Shaping a minibinder against a DUF3303 protein

A site built from both helices and strands poses a mixed chemical problem: a binder must cover nonpolar side chains while finding partners for the charges and backbone groups it takes away from water. The DUF3303 domain-containing protein from Methanosarcinaceae presented such a site, and a 90-residue minibinder met it with its second and third helices. All structures and binding effects described here were computed, not measured.

Target sequence: MLFMDIITWEPKDNDEVTRRYSEWSWPDSVEVISEWTDLSTCRYVAVVDIKDSESYAIAALPWKDICHIETFPVMETPKLMAMMSEYV

Starting binder: NPELERVVAQARATGDEDFIFLMEFAAFNTRDAMVPGASEERIRRARQRASRGIEGAFILSDVPLEEKRSFARRIDRLFDEQLEAARAAQ

Each variant was made by swapping binder residues in the baseline, meaning the best design up to that point, and was compared with that baseline.

1. F28M/L60F changed F28 in helix 2, which lay against target Y56, A57 and L61, and L60 in helix 3, which touched target M1. The variant's affinity was estimated to be far lower than the baseline's. No reliable bound arrangement emerged, so contacts could not explain the loss or assign it to either swap.

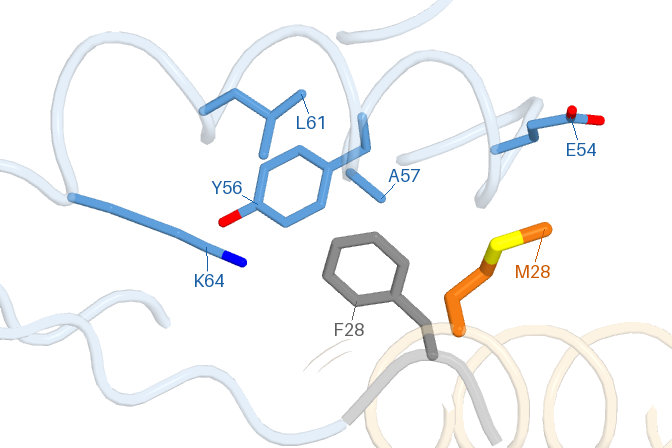
F28M is shown near target Y56, A57 and L61, with the old side chain gray, the new one orange and target residues blue. The close-ups each come from a single predicted structure, whose polar contacts are dashed; the discussion ignores those that don't recur across predictions.

2. The binder was altered by D32N/R52Y. D32 in helix 2 had formed a salt bridge with target K64, while R52 in helix 3 had paired with target E70 and leaned on F72. The predicted grip loosened. N32 hardly reached target K64, while Y52 hydrogen-bonded to target E70 and still met F72. Giving up both charge pairs for little in return may have been the cost.

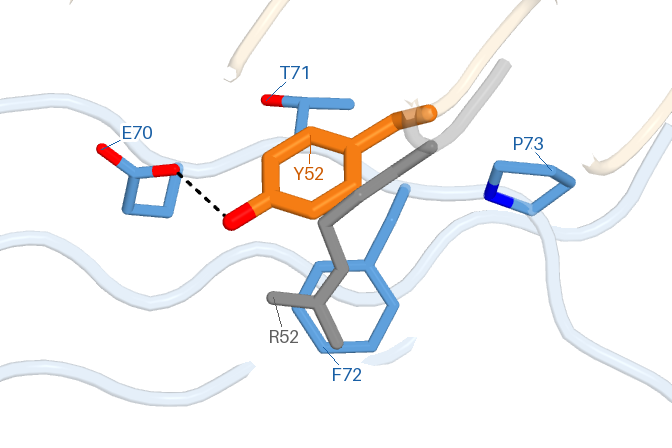
R52Y is shown with target E70, T71, F72 and P73.

3. Next came F28L/R52N, replacing the ring beside target Y56, A57 and L61 and the arginine beside target E70 and F72. Predicted binding improved, and this became the baseline. L28 settled against target S53, Y56 and A57, while N52 retained target F72 and hydrogen-bonded to the T71 backbone. A short amide plausibly suited this strand, although either swap could have supplied the gain.

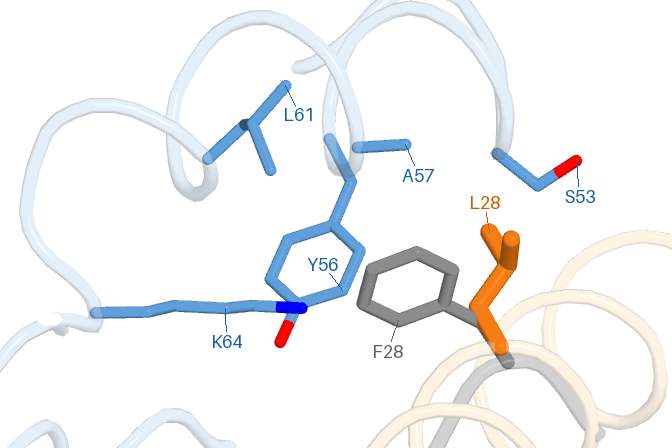
F28L is shown with target S53, Y56, A57 and L61.

4. N52S/G53A changed neighbors in helix 3: N52 bonded to the backbone of target T71 and touched F72, and G53 grazed target P73. The modelled interaction suffered. S52 kept the contact with target F72 but lost the backbone bond, and A53 still only brushed target P73. Binder E24 also lost its bond to target S53. The missing hydrogen bonds may have outweighed some new packing elsewhere.

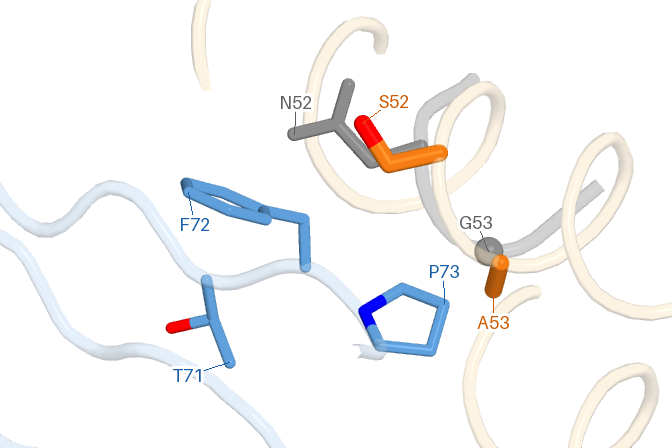
N52S/G53A is shown with target T71, F72 and P73.

5. Q48R/R49N moved an arginine one place along helix 3. Q48 had no lasting partner, whereas R49 lay against target I69 and bonded to its backbone. Affinity was estimated to be higher than the baseline's, and both swaps were kept. R48 formed a salt bridge with target E70, and N49 bonded to the backbones of target I69 and T71. The added charge pair, the amide's fit to the strand, or both probably helped.

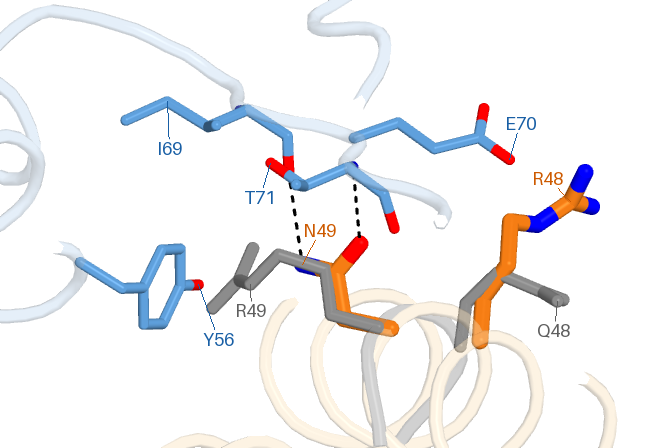
Q48R/R49N is shown with target I69, E70 and T71.

6. G53T put a side chain on the binder glycine that skimmed target P73. The computed grip loosened greatly. T53 made only glancing contact with target F3 and P73, while in helix 2, L22, E24 and L28 lost target F3, S53 and Y56, respectively. A branched side chain here probably disturbed the seating of the helices.

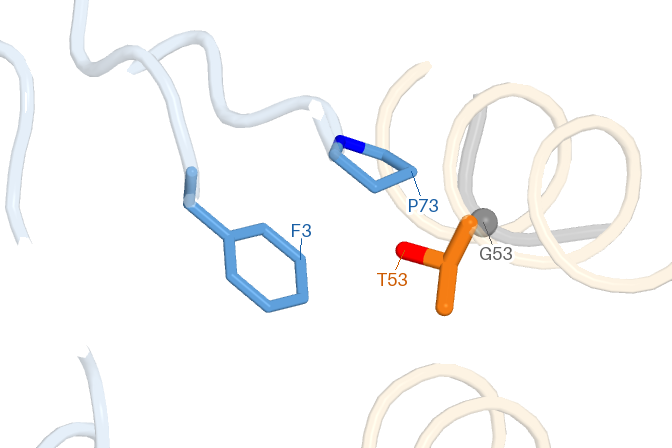
G53T is shown with target F3 and P73.

7. F21I/F25I removed two rings from helix 2. F21 had nestled among target M1, F3 and I50 through S53, and F25 among target F3, Y56 and T71. Predicted binding worsened. I21 reached only target D52, while I25 met target F3, S53 and Y56. The smaller isoleucine apparently could not fill the space around position 21, though the two swaps were not separated.

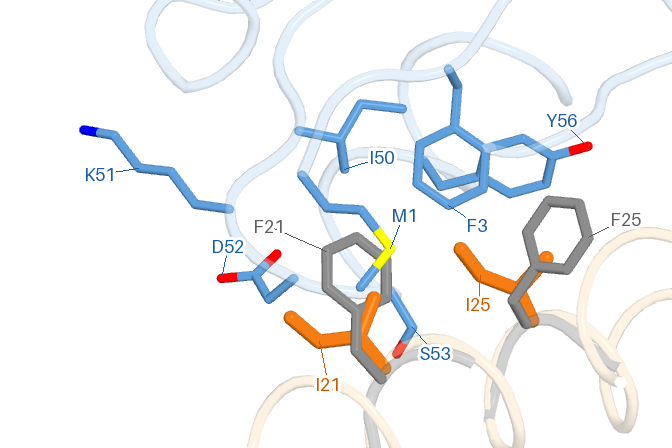
F21I/F25I is shown with target M1, F3, D52, S53 and Y56.

8. N52F replaced the amide that bonded to the backbone of target T71 and rested on F72. The interaction was predicted to suffer. The new ring lay against target E70 and F72 but could not make the hydrogen bond. Of the residues tried here, only asparagine made that backbone bond, which suggested that it mattered more than extra nonpolar surface.

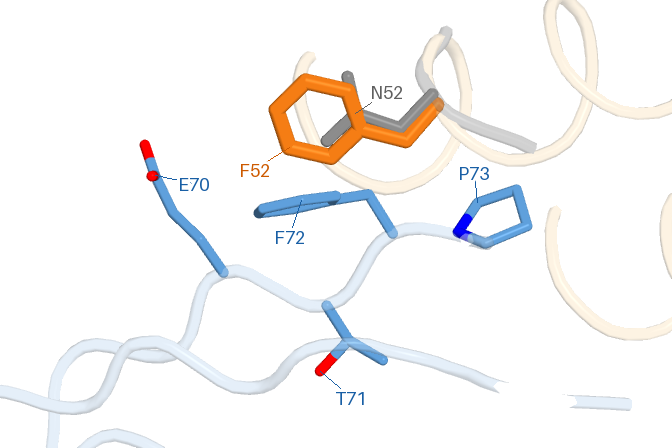
N52F is shown with target E70, T71 and F72.

9. N29Y/I59A changed N29 in helix 2, hydrogen-bonded to target Y56, and I59 in helix 3, in faint contact with target M83. Estimated affinity fell below the baseline's. Y29 pressed against target Y56 and T71 without the hydrogen bond, and A59 had no stable partner. The lost bond was a plausible cause, but trimming I59 may have contributed.

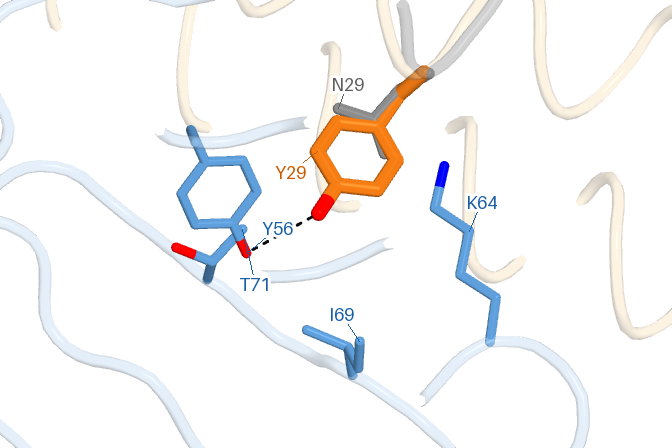
N29Y is shown with target Y56, K64, I69 and T71.

10. The binder was altered by N29F/R45N, where N29 had bonded to target Y56 and R45, in helix 3, had touched and bonded to target H68. Its modelled grip weakened. F29 met target L61 and T71, and N45 bonded to target K64, H68 and the I69 backbone. These additions may not have repaid the lost bond to target Y56 and the withdrawal of binder F21 from target K51, D52 and S53.

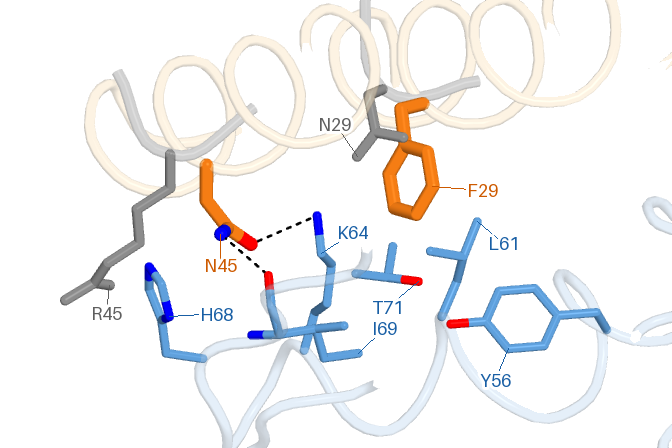
N29F/R45N is shown with target Y56, L61, K64, H68, I69 and T71.

11. D32W exchanged the helix 2 aspartate, salt-bridged to target K64, for a large aromatic residue. Predicted binding improved, and the swap joined the baseline. W32 spread across target Y56, A57, L61 and K64. Covering this largely nonpolar helical patch probably more than repaid the lost salt bridge, a compensation that asparagine had not offered in variant 2.

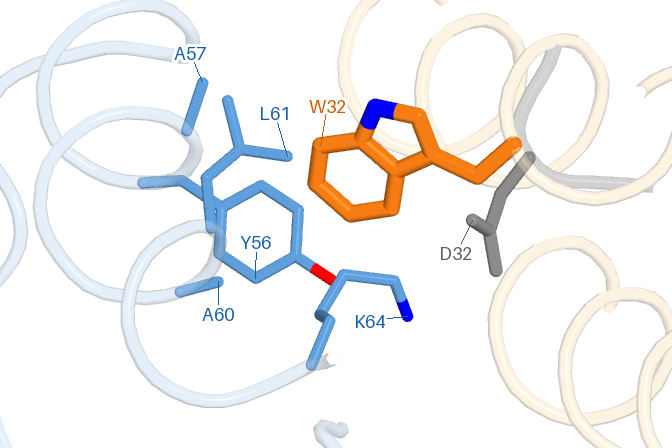
D32W is shown with target Y56, A57, L61 and K64.

12. F25M/N29F changed the ring lying on target F3, Y56 and T71 and the amide bonded to target Y56. The computed interaction suffered. M25 touched target F3, S53 and Y56, F29 touched target Y56 and T71, and binder W32 lost target Y56 and A57. Every aromatic tried at position 29 sacrificed the hydrogen bond, a possible common cause, although each came with another swap.

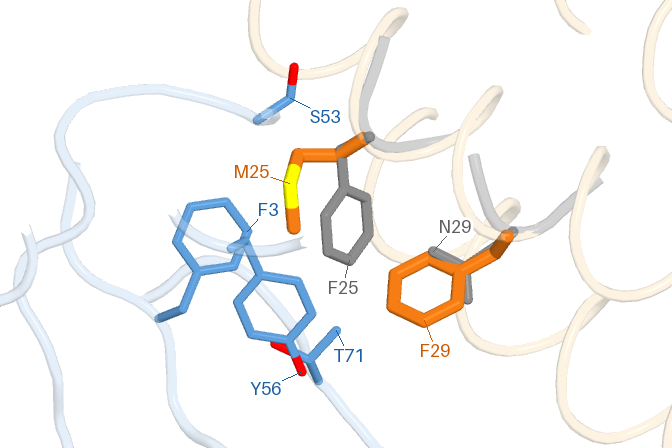
F25M/N29F is shown with target F3, S53, Y56 and T71.

13. F21H/F25I replaced F21, set among target M1, F3 and I50 through S53, and F25, set against target F3, Y56 and T71. Affinity was estimated to be far below the baseline's. H21 retained only target M1, F3 and D52, and I25 traded target T71 for S53. Binder L28 and W32 lost packing too. Histidine was probably too polar a substitute for phenylalanine, though I25 may have shared the blame.

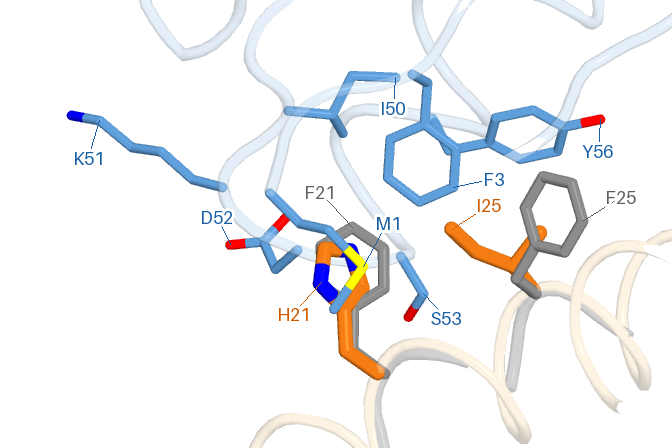
F21H/F25I is shown with target M1, F3, D52, S53 and Y56.

14. D62S altered a binder loop residue that hydrogen-bonded to target Y87. The predicted grip stayed about as it was, and the swap was not kept. S62 made no persistent contact, so this peripheral bond seemed to be worth little, perhaps because water could readily replace it.

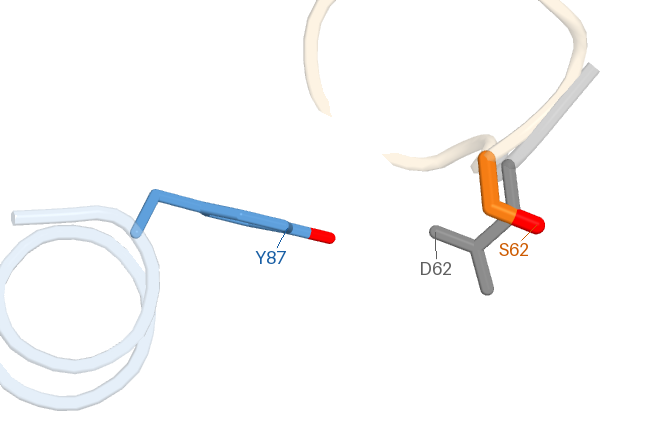
D62S is shown with target Y87.

15. E24F put a ring in place of the helix 2 glutamate that hydrogen-bonded to target S53. Predicted binding worsened sharply. F24 scarcely reached that serine, and binder L28 came away from target Y56. The carboxylate had probably helped to position the helix through a bond that phenylalanine could not supply.

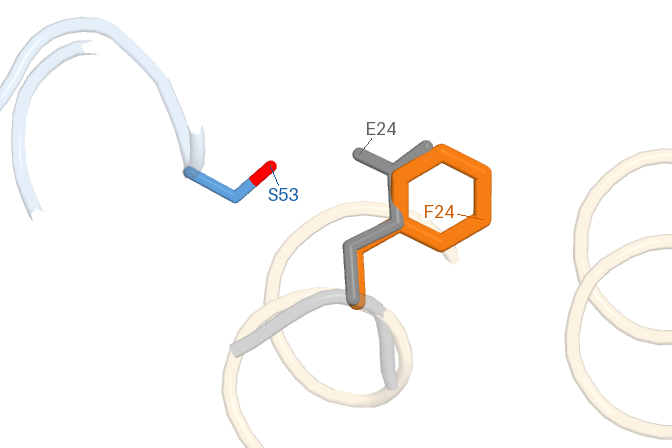
E24F is shown with target S53.

16. N1S/R44L changed the binder's first residue and a helix 3 arginine, neither in sustained contact with the target. The modelled interaction was essentially unaffected, and the baseline stood. Neither new side chain engaged the target, which probably explained the indifference.

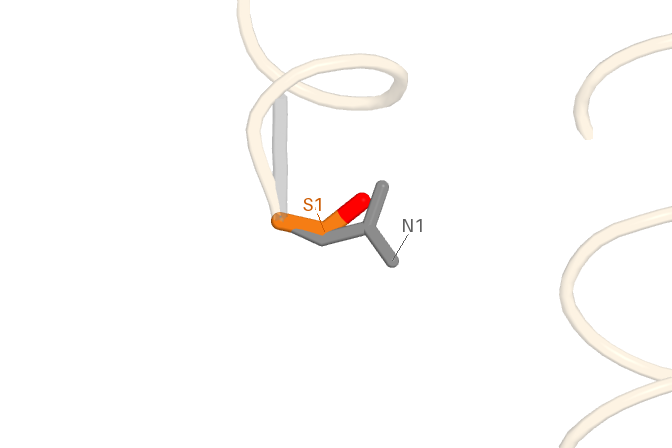
N1S is shown, with no target residue near enough to draw.

The best design was variant 11, carrying F28L/D32W/Q48R/R49N/R52N. It had a confidently modelled interface and was predicted to bind far better than the starting binder.

Final binder: NPELERVVAQARATGDEDFIFLMEFAALNTRWAMVPGASEERIRRARRNASNGIEGAFILSDVPLEEKRSFARRIDRLFDEQLEAARAAQ

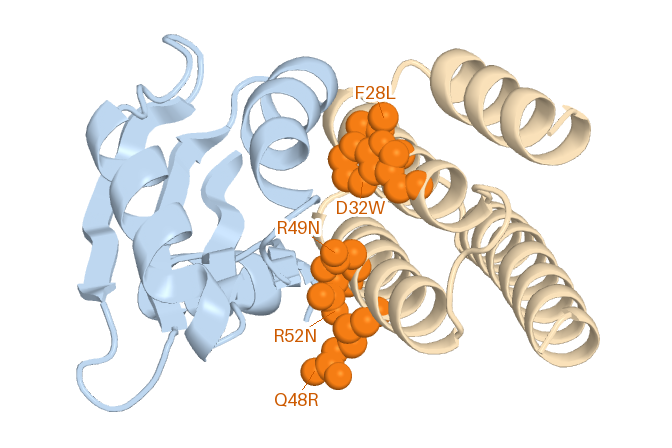
The final complex is shown with the target pale blue, the binder pale orange and the side chains changed from the start as orange spheres.

On binder helix 2, the predictions favored a nonpolar ridge: phenylalanines at 21 and 25 around target F3, leucine at 28 beside target Y56 and A57, and tryptophan at 32 reaching over target L61 and K64. They also favored keeping the hydrogen bonds beside that ridge, from E24 to target S53 and, less certainly, from N29 to target Y56. On helix 3, they favored short amides at 49 and 52 for the backbone of target I69 and T71, arginine at 48 near target E70, and glycine at 53.

Single swaps supported the choices at binder positions 24, 32, 52 and 53, while the rest depended on paired swaps. The predictions argued against shrinking the rings at 21 and 25, adding bulk at 53, or trading the hydrogen-bonding side chains at 24, 29 and 52 for aromatic ones.